# Mutating a minibinder against the HigA antidote protein

The target was a bacterial addiction module antidote protein of the HigA family.

Target sequence: MRDRMPPVHPGEILKEEFLKPLGISQTRLSLDTGMPQSRIQEIIAGKRGISADTAVRLATYFGNSAEFWLNCQTTHELEMMDFSGKRSAIITRVLPHALPTVSA

Starting minibinder sequence: SLEEQIAALEAFIYRLGERVEEHRPPNADELYKKFMMAYVVLLAALQDPKVTREEYRAQVEKAKEFALAGIENEALKAEIRAVFDDYLREIQ

The predicted pose of the binder on its target:
Amino acid sequence: MRDRMPPVHPGEILKEEFLKPLGISQTRLSLDTGMPQSRIQEIIAGKRGISADTAVRLATYFGNSAEFWLNCQTTHELEMMDFSGKRSAIITRVLPHALPTVSA
Amino acid sequence: SLEEQIAALEAFIYRLGERVEEHRPPNADELYKKFMMAYVVLLAALQDPKVTREEYRAQVEKAKEFALAGIENEALKAEIRAVFDDYLREIQ
Repeated sequence: MRDRMPPVHPGEILKEEFLKPLGISQTRLSLDTGMPQSRIQEIIAGKRGISADTAVRLATYFGNSAEFWLNCQTTHELEMMDFSGKRSAIITRVLPHALPTVSA
Repeated sequence: SLEEQIAALEAFIYRLGERVEEHRPPNADELYKKFMMAYVVLLAALQDPKVTREEYRAQVEKAKEFALAGIENEALKAEIRAVFDDYLREIQ
């Protein structure tokens, strides 16, 4: 099931959960947040991630938290590693420094 | 705990995927994408201390409406609604 659920880029969240429901154009977002239109276009297209600067601007504009946007970014990055098999490959190659005896 | 809440969210999303996998609707990939979007939004909300329980619940209700709108098969729709409603009951 999870192998068939491709990772969702934070730009898709921005488009589908914020811009479309609120009727906000990319041009309006650019003007109101001070971000260049090219940055917004690349984020929505999935070609650019959410930086801390972008997260703060989006959070201020939409009234949520910068952590929300950064969490979306982090989740995407880890899921891309899972989807591609890269995370499993790293776990196989990197030995833990110490064997844990307690969950953290 | 937050760990338990995240585990419950993951189990909920998995159950949604199972229903789609069992029915194999023609728009299965679209539904999987909707469920993954819901997972990302809800996971981020769980980790945000400024999001109230009521706001989190409202996000789940919004995800439910979005998902159900894309389902034509009444049996699948009823099953997806039940999975959402079970989760909503669990998080009360």

All structures and outcomes below were computed, and none was confirmed by experiment.

## Step 1: Y32D and A44N

Both mutations fell in binder helix 2, where Y32 lay against target R4 and M5, and A44 against target F68. Predicted affinity following the pair turned out lower, so the starting design remained the incumbent. No reliable pose emerged. Polar side chains may have suited these largely nonpolar contacts poorly.

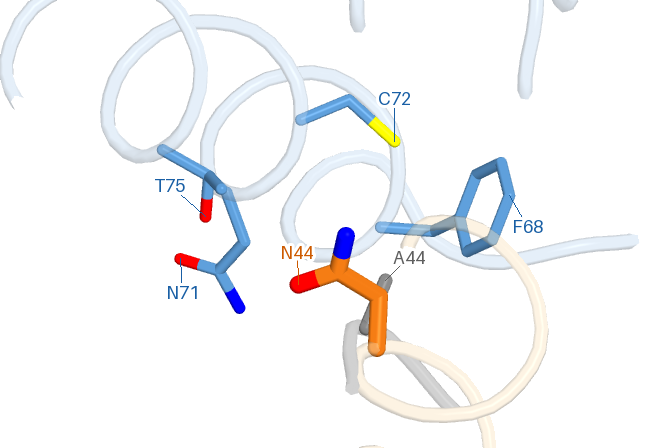
A44N is shown with the old side chain gray, the new one orange, and target F68, N71, C72 and T75 blue. The close-ups each come from a single predicted structure, whose polar contacts are dashed; the text counts only contacts that most of the models share.

## Step 2: E10D

Binder E10, in helix 1, had no persistent target contact. In the presence of E10D, modelled binding appeared essentially unaffected, and the incumbent stayed. D10 formed a salt bridge with target R2, while packing shifted around the target's N-terminus. These changes may have offset one another.

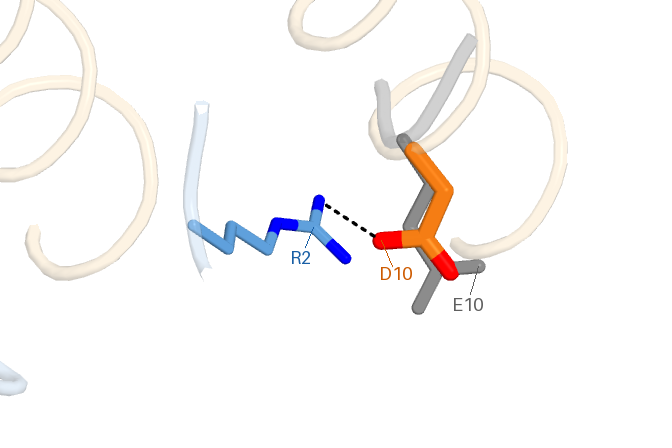
E10D is shown with target R2.

## Step 3: A44L, A45G and K62E

In binder helix 2, A44 touched target F68 and A45 had no regular partner; K62, in helix 3, paired with target E17. Predicted affinity after these mutations was reduced, and they were dropped. The binder could not be placed with confidence. Crowding by leucine, helix loosening by glycine and repulsion between glutamates were all possible causes.

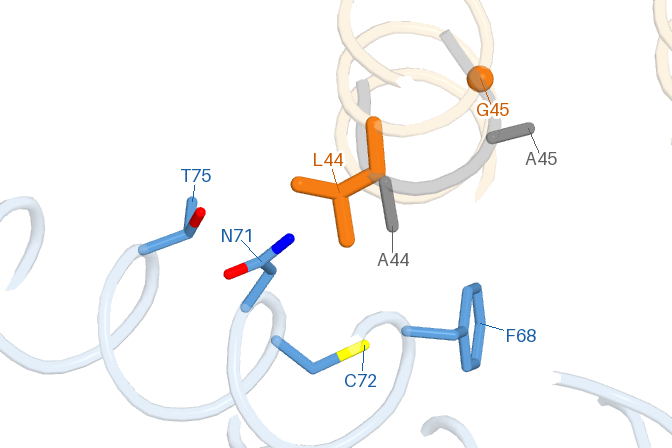
A44L and A45G are shown with target F68, N71, C72 and T75.

## Step 4: E21D and Q47V

Binder E21, in helix 1, lacked a lasting contact, and Q47, in helix 2, grazed target N71. Computed affinity following the pair turned out about the same, leaving the incumbent in place. V47 still grazed N71, D21 formed a salt bridge with target R4, and binder Y14 lost its packing on target M1. An added charge pair near this terminus again seemed worth little.

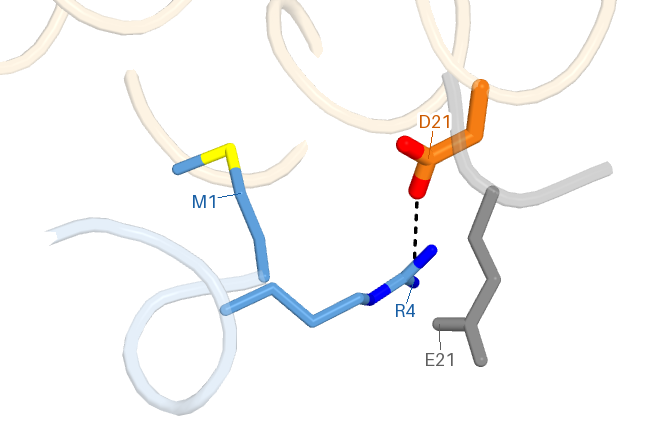
E21D is shown with target M1 and R4.

## Step 5: M37Y, V41I and L43T

Along binder helix 2, M37 contacted target V8, I13 and E16, V41 met I13 and F68, and L43 met T75. With these mutations present, predicted binding appeared little affected, and none was kept. Y37 added target E17 and a hydrogen bond to E12, and I41 also reached E17. However, T43 only brushed T75, and binder D48 sat near the similarly charged target E67, so gains and losses may have cancelled.

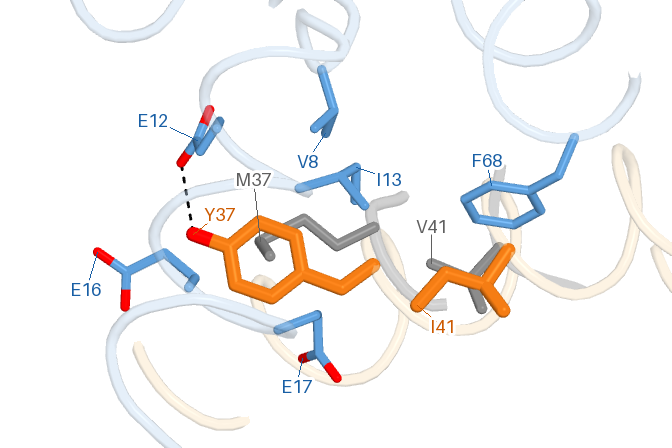
M37Y and V41I are shown with target V8, E12, I13, E16, E17 and F68.

## Step 6: M37I and F66L

Binder M37 rested on target V8, I13 and E16, while F66, in helix 3, made no consistent contact. Predicted affinity after the pair improved, and this variant became the incumbent. I37 kept V8 and E16 and exchanged I13 for E12 and E17; L66 stayed off the interface. Compact, branched isoleucine may have fitted the target helix better, although an indirect effect of F66L could not be excluded.

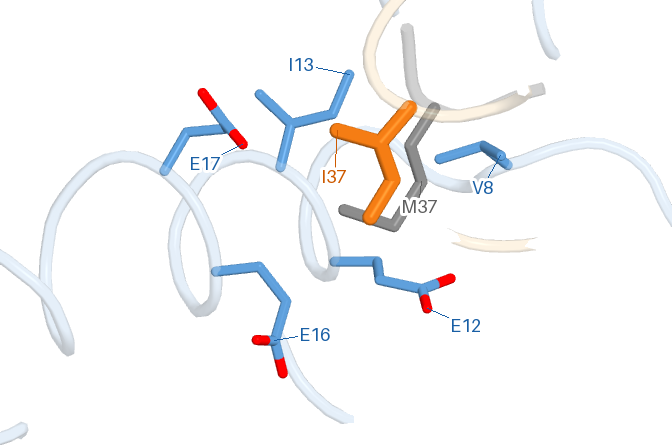
M37I is shown with target V8, E12, I13, E16 and E17.

## Step 7: V40F

V40, in binder helix 2, nestled among target V8, I13 and C72. Computed affinity following V40F turned out lower, so valine stayed. F40 kept V8 but left I13 and C72 for P7, T75 and E79. The ring was probably too large for the space that valine filled.

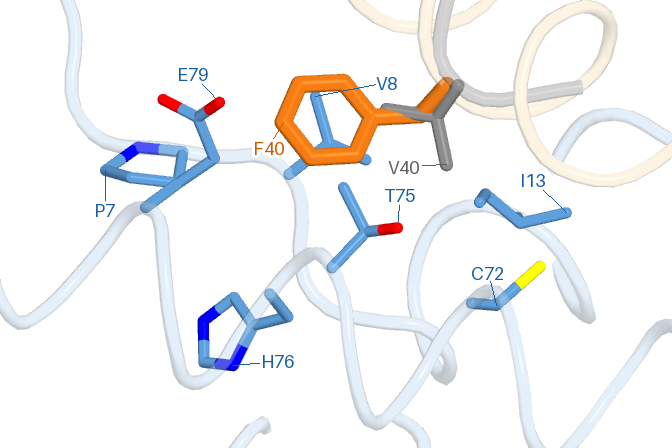
V40F is shown with target P7, V8, I13, C72, T75 and E79.

## Step 8: E10K, Y32R and K50R

In the incumbent, E10 had no stable partner, Y32 lay on target M1 and M5, and loop residue K50 skimmed target E67. In the presence of these mutations, modelled binding appeared diminished, and they were discarded. No dependable pose was available to explain why. The added positive charges might have repelled target R2 and R4.

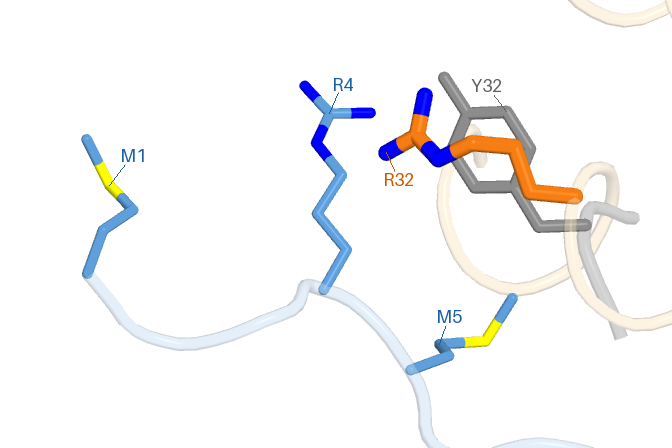
Y32R is shown with target M1, R4 and M5.

## Step 9: Y32D and L43F

Binder Y32 covered target M1 and M5, and L43 only just reached target T75. Predicted affinity after the pair fell, and the incumbent held. D32 kept M1 and formed a salt bridge with target R4 but lost M5, while F43 settled against T75. The charge pair may have been a poor substitute for hydrophobic packing, though L43F could also have contributed.

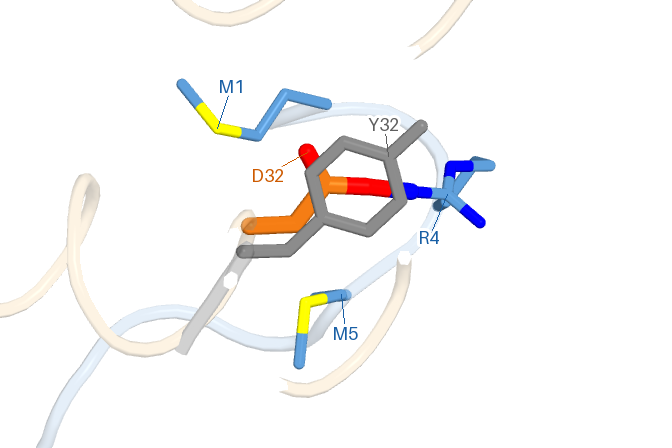
Y32D is shown with target M1, R4 and M5.

## Step 10: Y14L and K50H

Binder Y14, in helix 1, made glancing contact with target M1, as K50 did with target E67. Modelled affinity following these mutations turned out roughly unchanged, and neither was retained. L14 had no regular partner, and H50 brushed target S65. Such marginal contacts probably contributed little.

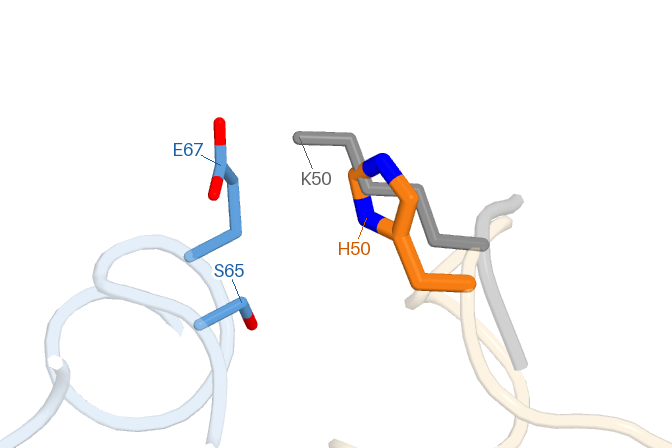
K50H is shown with target S65 and E67.

## Step 11: Y32L, K34R and A75K

Binder Y32 touched target M1 and M5; K34 in helix 2 and A75 in helix 4 had no sustained contacts. With all three mutations present, predicted binding appeared largely unaffected, and the incumbent stayed. L32 held both methionines, while R34 and K75 gained no partners. Leucine apparently supplied enough nonpolar surface to replace the ring.

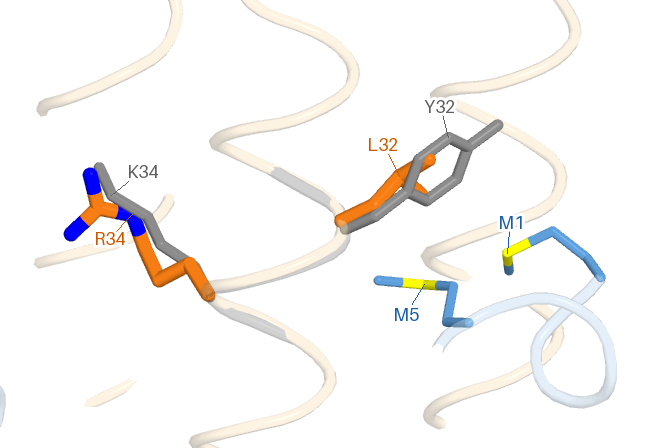
Y32L and K34R are shown with target M1 and M5.

## Step 12: Y39N

Y39, in binder helix 2, lightly touched target E79. Computed affinity after Y39N was about the same, and the mutation was set aside. N39 grazed target R2 instead, and binder M36 regained target V8. Position 39 seemed too peripheral for its size to matter much.

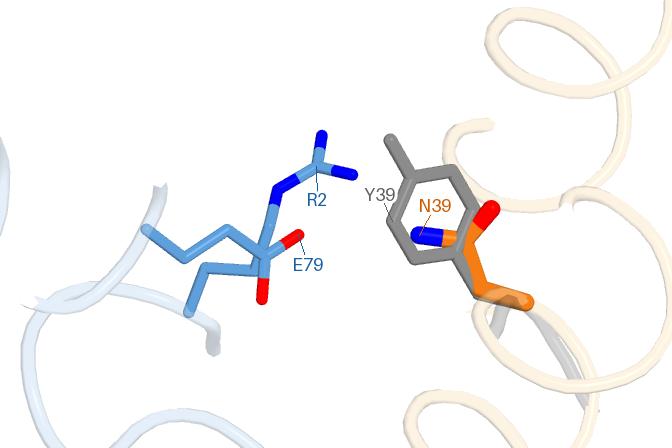
Y39N is shown with target R2 and E79.

## Step 13: Y14R, N27D and M36K

Binder Y14 skimmed target M1, loop residue N27 had no settled contact, and M36, in helix 2, leaned on target R2. Predicted affinity following these mutations turned out essentially unchanged, so the incumbent remained. R14 and D27 lacked partners, but K36 lay against target V8 and formed a salt bridge with E79. Lysine's hydrocarbon stem may have stood in for methionine.

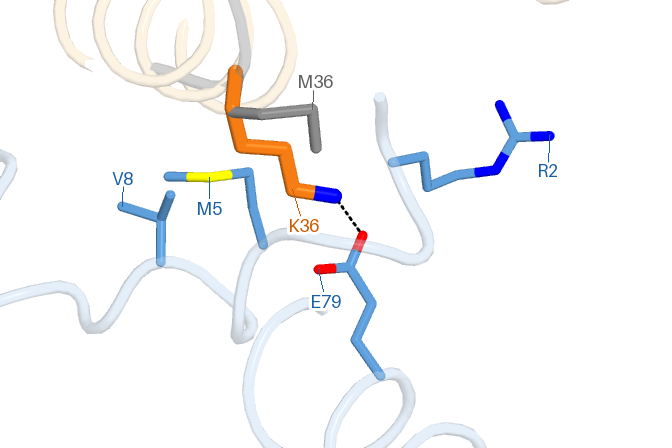
M36K is shown with target R2, M5, V8 and E79.

## Step 14: Y32L

Binder Y32, resting on target M1 and M5, was now mutated alone. In the presence of Y32L, modelled binding appeared much the same, and tyrosine was kept. L32 held only M1, with small packing shifts at binder I37 and V41. This suggested that position 32 needed neither an aromatic ring nor a hydroxyl.

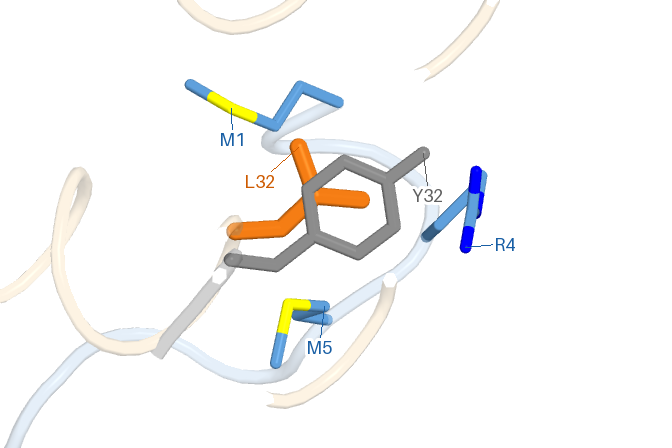
Y32L is shown with target M1, R4 and M5.

## Step 15: Y14D, K33R and L66P

Binder Y14 grazed target M1, K33 in helix 2 packed and formed a salt bridge with target E12, and L66 lay off the interface. Predicted affinity after these mutations improved greatly, and all three entered the incumbent.

R33 kept the salt bridge, packed against target M5 and V8, and hydrogen-bonded to the backbone of P6 and P7. Arginine's broad guanidinium group can serve several acceptors at once, which plausibly anchored this target loop. However, D14 also paired with target R2, and binder M36 regained V8, so no single mutation could be credited. P66 found no target partner, and the contacts did not explain why a helix-disrupting proline was tolerated.

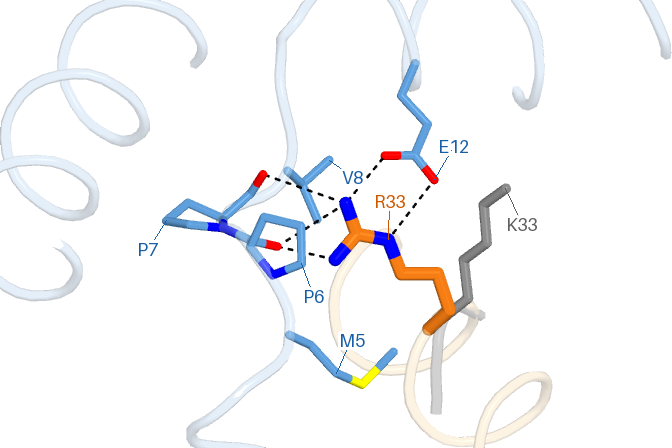
K33R is shown with target M5, P6, P7, V8 and E12.

## Step 16: A45M

A45, in binder helix 2, had no persistent target contact. Computed affinity following A45M turned out higher, making this variant the incumbent. M45 packed against target F68. The longer, flexible side chain probably covered aromatic surface beyond alanine's reach.

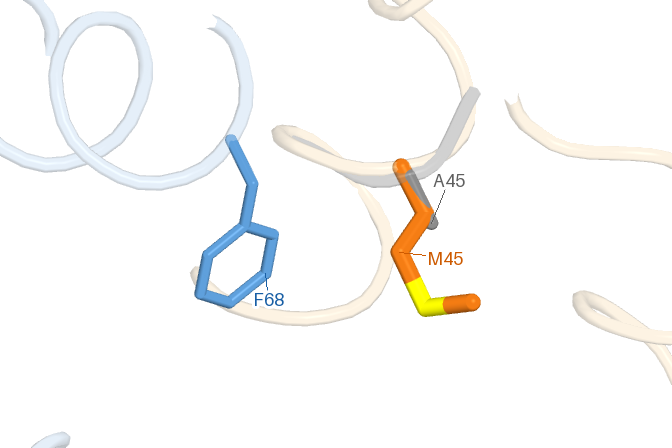
A45M is shown with target F68.

## Step 17: D29E, Y32F and P49D

In binder helix 2, D29 brushed target M5 and Y32 rested on M1; loop residue P49 had no regular partner. With these mutations present, predicted binding appeared about the same, and the incumbent stood. E29 still brushed M5, and D49 gained nothing. F32 touched both methionines, but binder M36 lost target M5 and V8, suggesting that packing was merely redistributed.

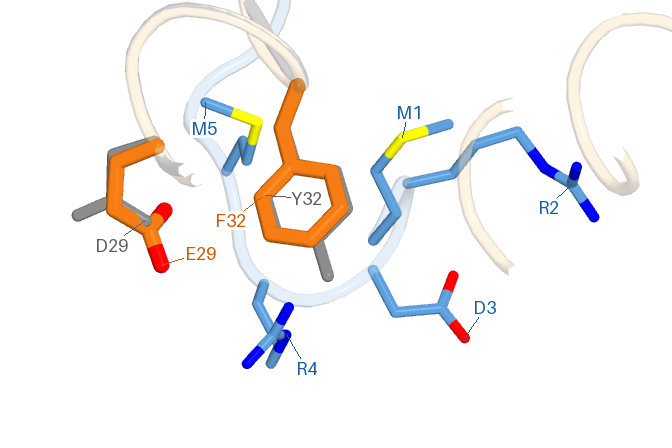
Y32F and D29E are shown with target M1, R2, D3, R4 and M5.

## The best design and what the predictions favored

The best variant came from step 16 and carried Y14D, K33R, M37I, A45M and F66P relative to the start. Its predicted binding was far better than the starting design's, and its interface was modelled with confidence.

Final sequence: SLEEQIAALEAFIDRLGERVEEHRPPNADELYRKFMIAYVVLLAMLQDPKVTREEYRAQVEKAKEPALAGIENEALKAEIRAVFDDYLREIQ

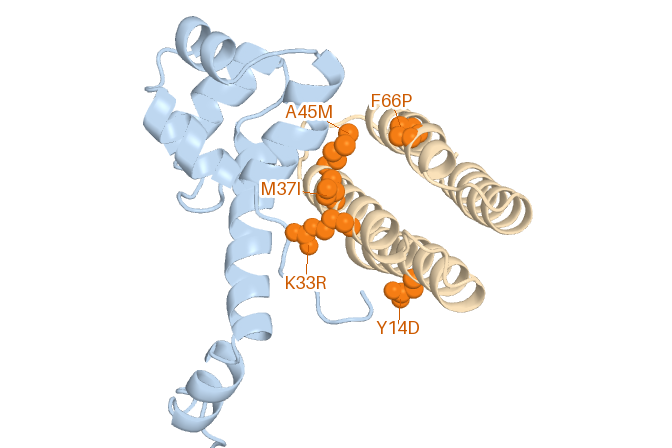
The final complex is shown with the target pale blue, the binder pale orange, and side chains that differ from the start as orange spheres.

The predictions favored an interface carried by binder helix 2. At one end, position 32 accepted tyrosine, leucine or phenylalanine beside target M1 and M5, and arginine at 33 linked target E12 to the P6 and P7 backbone. In the middle, M36 and I37 lay against target V8, a small valine at 40 fitted against I13 and C72, and V41 spanned I13 and F68. Farther along, A44 and a long hydrophobic side chain at 45 covered target F68, while binder loop residues D48 and K50 met target S65 and E67. Of the retained mutations, only A45M was tested alone.

The predictions disfavored a bulky ring at 40. Less certainly, because other mutations came with them, they also argued against a charge at 32 or a larger residue at 44. New salt bridges to target R2 or R4 did not reliably help; the favored pattern was closely fitted nonpolar packing along helix 2, flanked by polar contacts.